The target is a cysteine methyltransferase from an Armatimonadota bacterium: MNLRDHAFDLVRQIPKGKVTSYGDIADALPGRIPARTVGQWMASCPEGVPWWRVVGRDGGLPIARRGPGLAEEQRRRLARERVHWTEDDRVDMARCRWLPP

The starting binder is a nanobody, numbered sequentially along its chain: EVQLVESGGGLVQAGGSLRLSCAASGFIFSKYLTYWYRQAPGKEREWVAAIYRNGGTNYADSVKGRFTISRDNSKNTVYLQMNSLKPEDTAVYYCNVLDLNSRTGMKEYWGQGTQVTVSS

This is the structural model for those sequences.
Amino acid sequence: MNLRDHAFDLVRQIPKGKVTSYGDIADALPGRIPARTVGQWMASCPEGVPWWRVVGRDGGLPIARRGPGLAEEQRRRLARERVHWTEDDRVDMARCRWLPP
Amino acid sequence: EVQLVESGGGLVQAGGSLRLSCAASGFIFSKYLTYWYRQAPGKEREWVAAIYRNGGTNYADSVKGRFTISRDNSKNTVYLQMNSLKPEDTAVYYCNVLDLNSRTGMKEYWGQGTQVTVSS
Repeated sequence: MNLRDHAFDLVRQIPKGKVTSYGDIADALPGRIPARTVGQWMASCPEGVPWWRVVGRDGGLPIARRGPGLAEEQRRRLARERVHWTEDDRVDMARCRWLPP
Repeated sequence: EVQLVESGGGLVQAGGSLRLSCAASGFIFSKYLTYWYRQAPGKEREWVAAIYRNGGTNYADSVKGRFTISRDNSKNTVYLQMNSLKPEDTAVYYCNVLDLNSRTGMKEYWGQGTQVTVSS
């Protein structure tokens, strides 16, 4: 099984209403995988992978750099899942962060 | 109950300008994220611009430098100033509000849209 498929399996485990950082996914994989590589995989992931549950370590939405409107779609999906937000419109990582096993 | 009403659409020649307005009742814009979306015939609805709670803005690449989103809190109104209009900007434009911290779940509100037609 390749590291990319392993990353998708970890992302599928993130519960509704919770989020995981790109770095947390990278740290849970074998080897030294950069967080930016996980970001590339999320941008092109298969159907059924809840890519919107993966966020920056500070609760930001770096997917904005990969295409127009992607951060806005991510925000919408996370709001539907009742994720908590800071006053700076970041995900409240203290309340919502989930670490892969 | 939240209602959003867009206005200011119309027919304009290429190179012209329009200002769209979105008036809200039932909430205060400064507490929510507000967006403009547009949908051309036969195409999917696409994001155009955002204004965040802190006043920060962001734009789709296709409109950056030509369109400006703004908020007038005294009138509880959000605007989209559209300059240097192109035929490709022809679409129905929608105001959209996202309530990130709704206690009863996510609240997403859409206006009925206003038509913008840019002739060559």

The site combines a charged helical stretch of the target, bearing Glu72, Arg75, Arg76, Ala79 and Arg80, with loop residues including Arg82, Trp85, Thr86 and Asp89. None of these nanobodies has been made or assayed, so all structures and effects on binding are predictions. Each variant is compared with the reference, the best design so far, which is initially the starting binder.

E108W, in CDR3, is expected to hurt. The binder's Glu108 lies against target Arg76 and forms salt bridges with it and Arg80. Tryptophan cannot pair with those charges, which may explain why the variant has no reliable docked position.

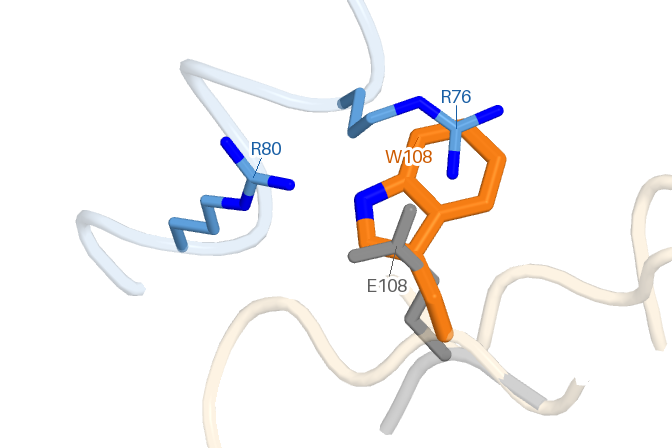
E108W is overlaid on the reference pose beside target Arg76 and Arg80, with the old side chain gray, the new one orange and target residues blue. Each close-up shows one of several predicted models, with close polar atoms joined by dashes; only those that persist from model to model count as bonds in the text.

L33V/Y52R/M106P/E108D is predicted to be very harmful. In the reference, binder Leu33 rests on target Arg75, binder Tyr52 hydrogen-bonds to target Glu72, and binder Met106 and Glu108 both meet target Arg80. The variant cannot be placed with confidence, and the blame cannot be divided among its changes.

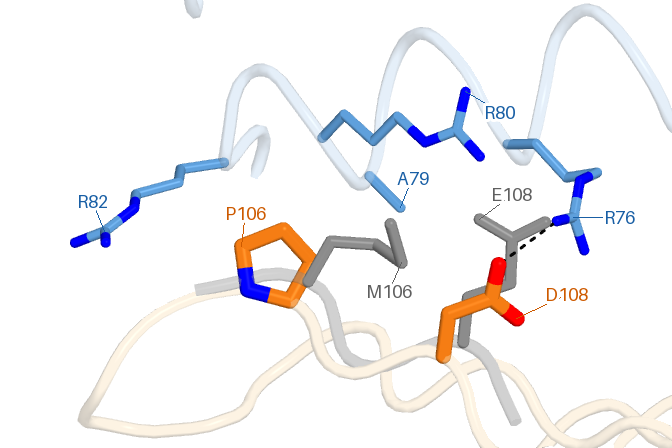
M106P and E108D are shown with target Arg76, Ala79, Arg80 and Arg82.

Y52R/R103L/M106N/E108W is also expected to hurt badly. It repeats the loss of the binder's acid at 108 and replaces the tyrosine that bonds to target Glu72, along with side chains near target Ala79 and Arg82. No dependable pose emerges to show what the replacements do.

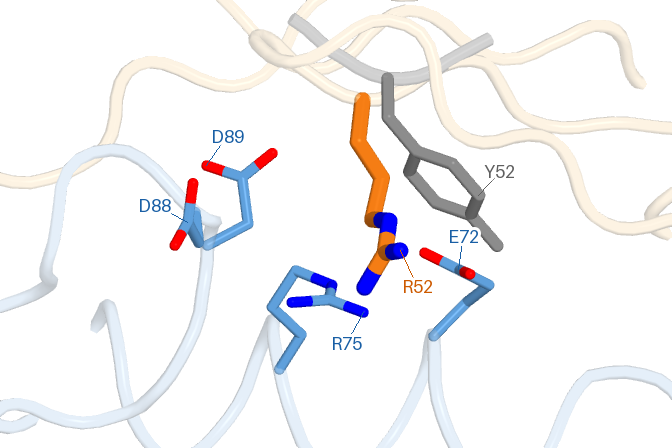
Y52R is shown among target Glu72, Arg75, Asp88 and Asp89.

M106P alone is expected to help greatly. The binder's Met106 leans on target Ala79 and Arg80, whereas proline makes no lasting contact. The gains appear nearby in CDR3: the backbone of Ser102 hydrogen-bonds to target Arg82, and binder Arg103 settles against that residue and bonds to its backbone. Proline restricts the backbone, so it may favor a loop shape that allows these contacts. This variant becomes the reference.

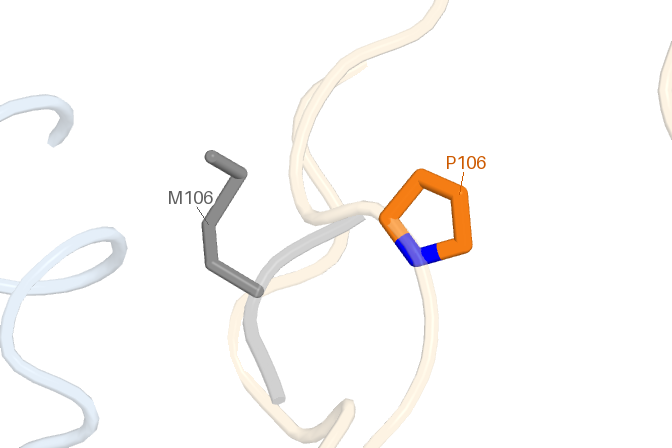
M106P is shown with the earlier binder superimposed on the new pose.

F29I/L33V/N54S/S102G is predicted to be helpful. In CDR2, Asn54 has no steady partner, but serine bonds to target Asp89 through both backbone and side chain, as suits a small hydrogen-bond donor beside an acid. In CDR1, Val33 only grazes target Arg75 and position 29 stays off the interface. Binder Gly102 keeps the backbone bond to target Arg82. Ser54 is a plausible source of the gain, though it is not tried alone. All four changes carry forward.

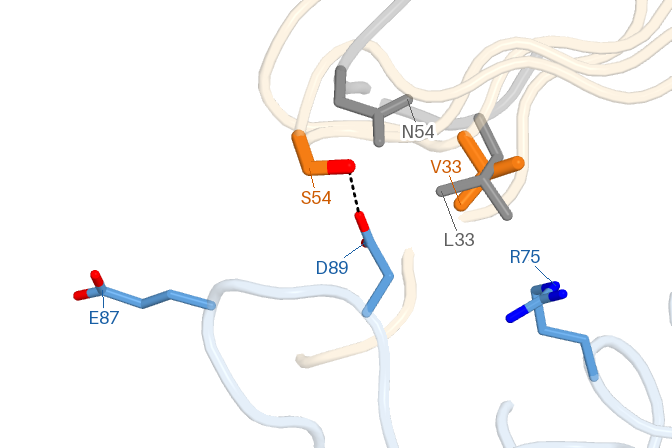
N54S and L33V appear with target Arg75, Glu87 and Asp89.

I28T is predicted to be harmless but brings no gain. Neither side chain at this CDR1 position holds a target contact, and the loss of packing between binder Tyr52 and target Asp89 has no evident cost. The reference keeps Ile28.

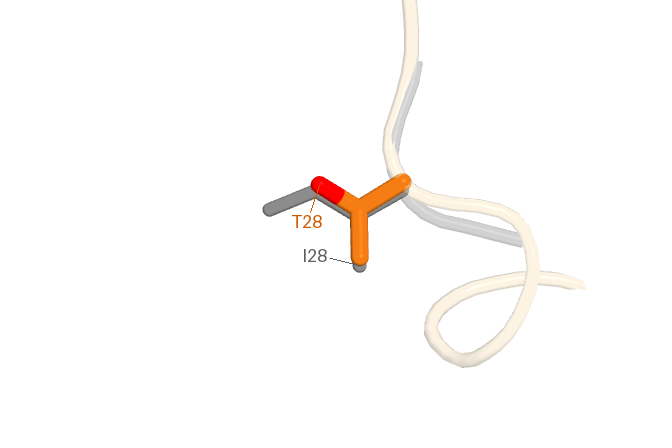
I28T is shown with no target residue near enough to draw.

Y52Q/R53F/L98I/T104V is expected to hurt severely. The binder's Arg53 forms a salt bridge with target Asp89 and bonds to the backbone of target Thr86, and a phenylalanine side chain can do neither. Binder Tyr52 and Leu98, both seated on the helix, change too, as does the peripheral Thr104. Any of these could contribute to the uncertain pose.

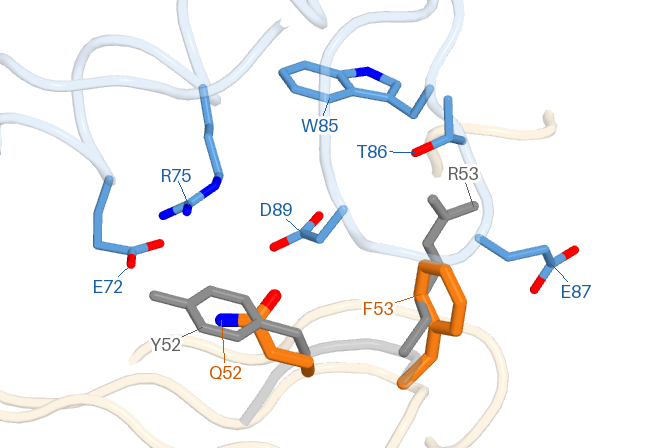
R53F and Y52Q are drawn with target Glu72, Arg75, Thr86 and Asp89.

For Y52R/L98V/G102S/E108L, the predicted effect is again very harmful, with no trustworthy placement. Leucine at binder position 108 cannot keep the salt bridges, and valine at 98 offers less surface to target Arg75, Arg76 and Ala79. Arginine at binder position 52 might also be repelled by target Arg75.

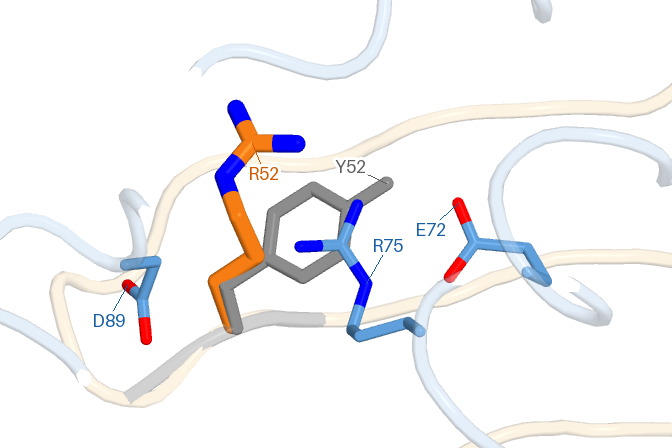
Y52R is overlaid on the reference pose near target Glu72, Arg75 and Asp89.

E108D is expected to hurt. Aspartate retains the salt bridges to target Arg76 and Arg80 but no longer lies against Arg76, and binder Leu98 loses its packing against target Arg75. Charge alone seems insufficient here: glutamate's extra methylene probably helps seat CDR3 on the helix.

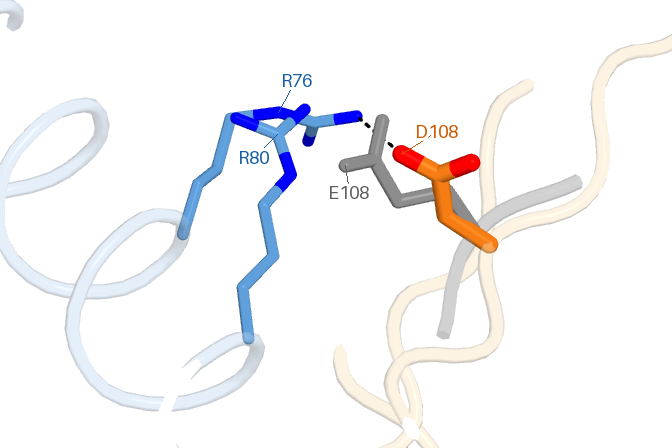
E108D is shown beside target Arg76 and Arg80.

Y35F, in CDR1, is predicted to be very harmful. The ring still rests on target Glu72, but the hydrogen bond to it disappears with the hydroxyl, and binder Tyr52 stops packing against that glutamate. A new bond from binder Arg103 to target His84 does not compensate. This charged part of the helix appears to need the hydroxyl as a polar partner.

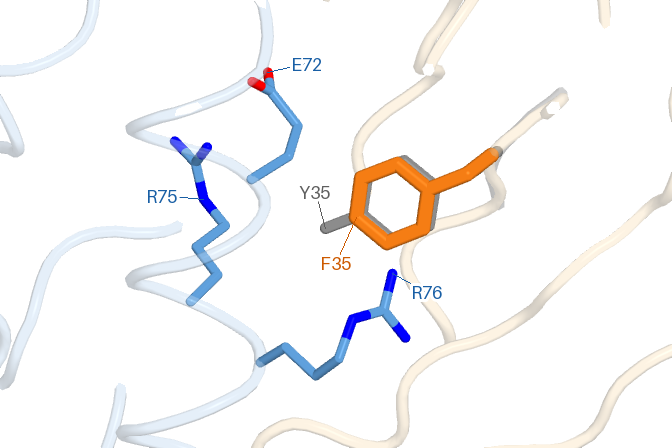
Y35F appears with target Glu72, Arg75 and Arg76.

Y52R/N96D/R103W/G105K is expected to hurt a great deal. It alters binder side chains that hydrogen-bond to target Glu72, Arg76 and the backbone of Arg82, and leaves the binding mode unresolved. Every variant so far containing Y52R fares very poorly, although other changes always accompany it.

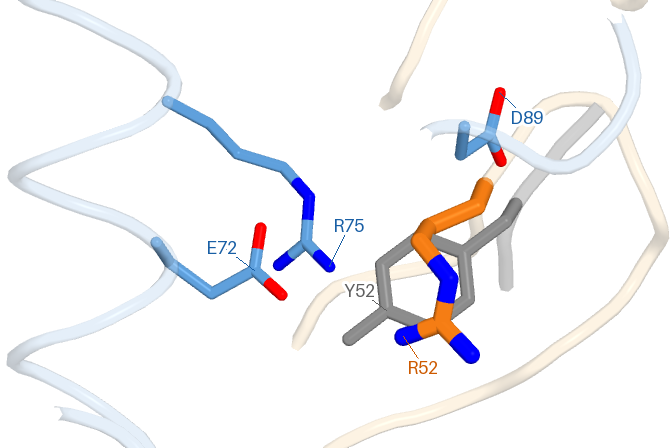
Y52R is drawn with target Glu72, Arg75 and Asp89.

A50S/Y52M/T104E/G105S is expected to help. In CDR2, Met52 keeps the packing against target Arg75 and Asp89 but gives up tyrosine's hydrogen bond to target Glu72. Binder Ser50 now bonds to that glutamate, which alanine hardly reaches, while binder Tyr35 switches its bond to target Arg75. In CDR3, positions 104 and 105 lose their faint contact with target Arg82, and binder Gly102 loses its bond there. Serine and methionine appear to share the work that tyrosine does alone, and this variant becomes the reference.

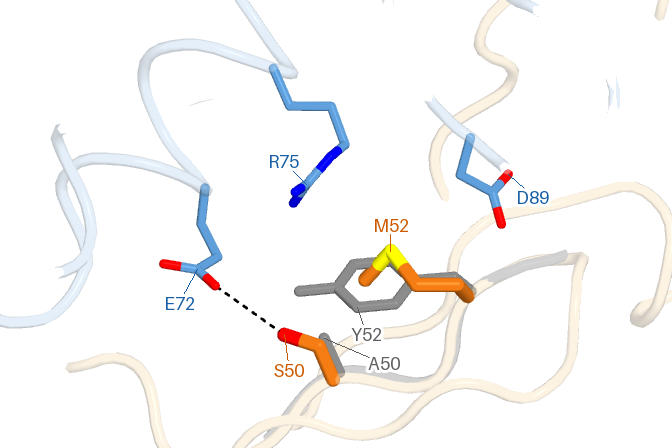
Y52M and A50S are shown with target Glu72, Arg75 and Asp89.

The reversal M52Y is predicted to be very harmful. Tyrosine regains its bond to target Glu72, but packing against target Asp89 is lost, as is the bond from binder Tyr35 to target Arg75. This isolates the value of methionine in the present background. With binder Ser50 already serving the glutamate, a flexible chain may fit better than a rigid ring.

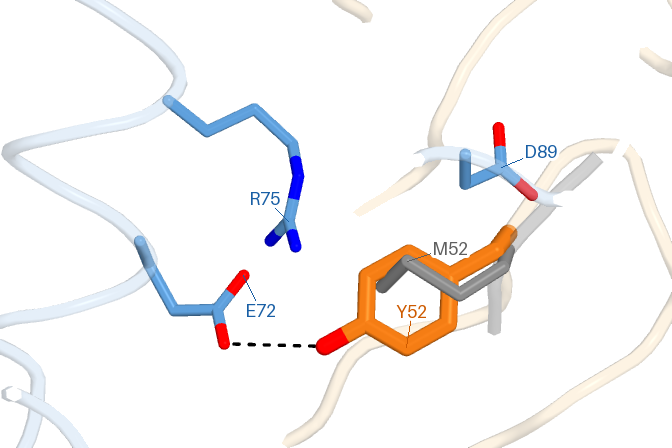
M52Y appears beside target Glu72, Arg75 and Asp89.

M52Q/R53K/L98W/N101I is expected to hurt sharply, and it yields no convincing complex. Tryptophan may be too large where binder Leu98 meets the helix, and lysine may not reproduce the bonds from binder Arg53 to target Thr86 and Asp89. Neither explanation can be separated from the other changes.

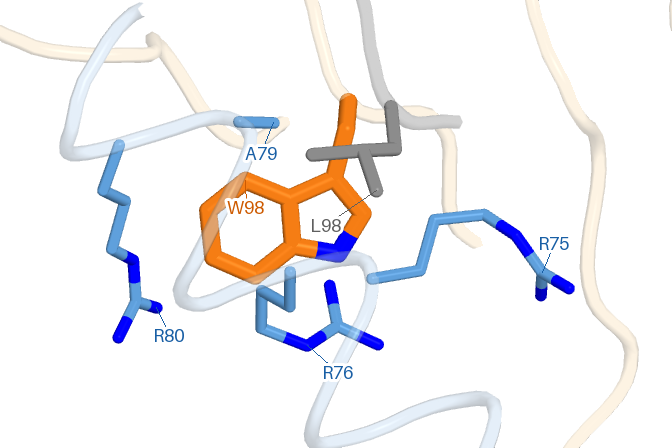
L98W is overlaid on the reference pose by target Arg75, Arg76, Ala79 and Arg80.

S50A/M52Y/S54T/E108D is predicted to be very harmful. Binder Tyr35 and Tyr52 bond to target Glu72 again, while binder Ala50 cannot. The binder's Thr54 touches target Asp88 and loses serine's bonds to target Asp89, perhaps because of its added methyl group. M52Y and E108D are each unfavorable alone, so the cost of the other two is unclear.

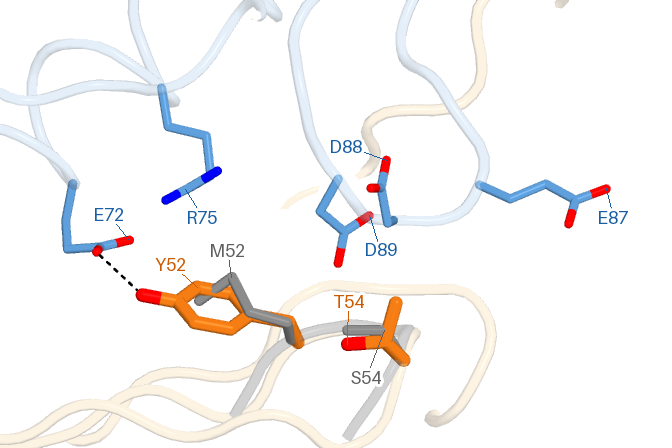
M52Y and S54T are drawn with target Glu72, Arg75, Asp88 and Asp89.

L100V, in CDR3, is expected to hurt. Valine keeps leucine's packing against target Arg75 and Trp85 and the backbone bond to Trp85, and it also reaches target Ala79. Elsewhere, however, binder Tyr35 and Ser50 lose their bonds to target Arg75 and Glu72, respectively. The shorter side chain may shift how the whole nanobody sits.

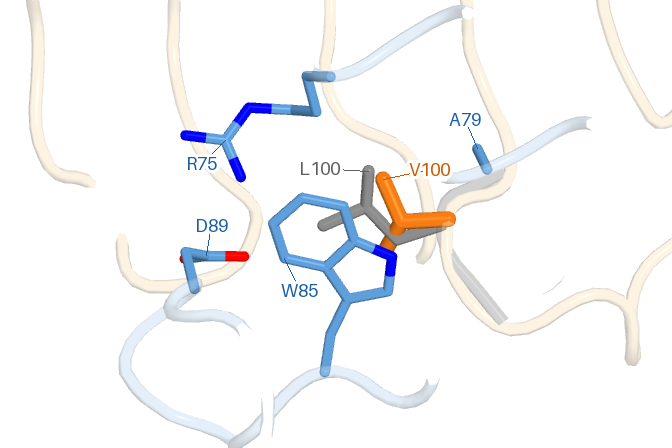
L100V is shown with target Arg75, Ala79, Trp85 and Asp89.

The best design overall carries F29I/L33V/A50S/Y52M/N54S/S102G/T104E/G105S/M106P and is predicted to bind far better than the starting nanobody: EVQLVESGGGLVQAGGSLRLSCAASGFIISKYVTYWYRQAPGKEREWVASIMRSGGTNYADSVKGRFTISRDNSKNTVYLQMNSLKPEDTAVYYCNVLDLNGRESPKEYWGQGTQVTVSS

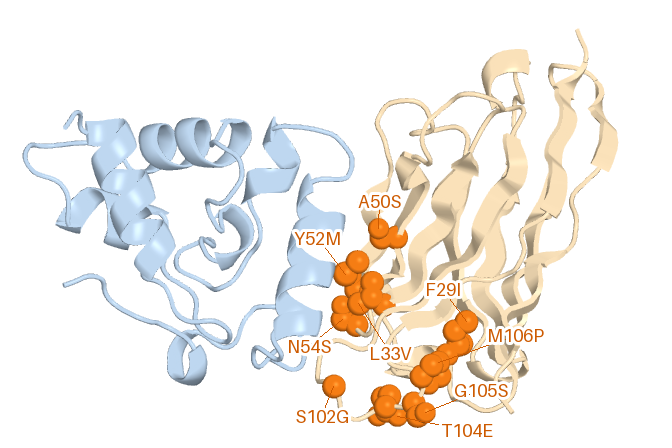
The final complex has the target in pale blue and the binder in pale orange, with side chains that differ from the start as orange spheres.

The predictions favor a binder that meets this target's helix with both polar partners and close packing. On the binder, that means a long acid at 108 for target Arg76 and Arg80, leucines at 98 and 100 against the helix and target Trp85, and the hydroxyl of Tyr35. Binder Tyr37 and Asn96 also bond to target Arg76, and binder Trp47 covers target Gly69 and Glu72, though no variant isolates their contributions.

In CDR2, the favored arrangement is a small hydroxyl at 50 for target Glu72, flexible methionine at 52, and arginine at 53 with serine at 54 around target Asp89. In CDR3, proline is favored at 106, apparently for loop shape. The predictions argue against removing the hydroxyl at 35, shortening the side chain at 100 or 108, placing tryptophan at 108, or restoring tyrosine at 52 beside Ser50. Arginine at 52 and replacements at 53 or 98 also look unfavorable, although that evidence comes only from combined changes.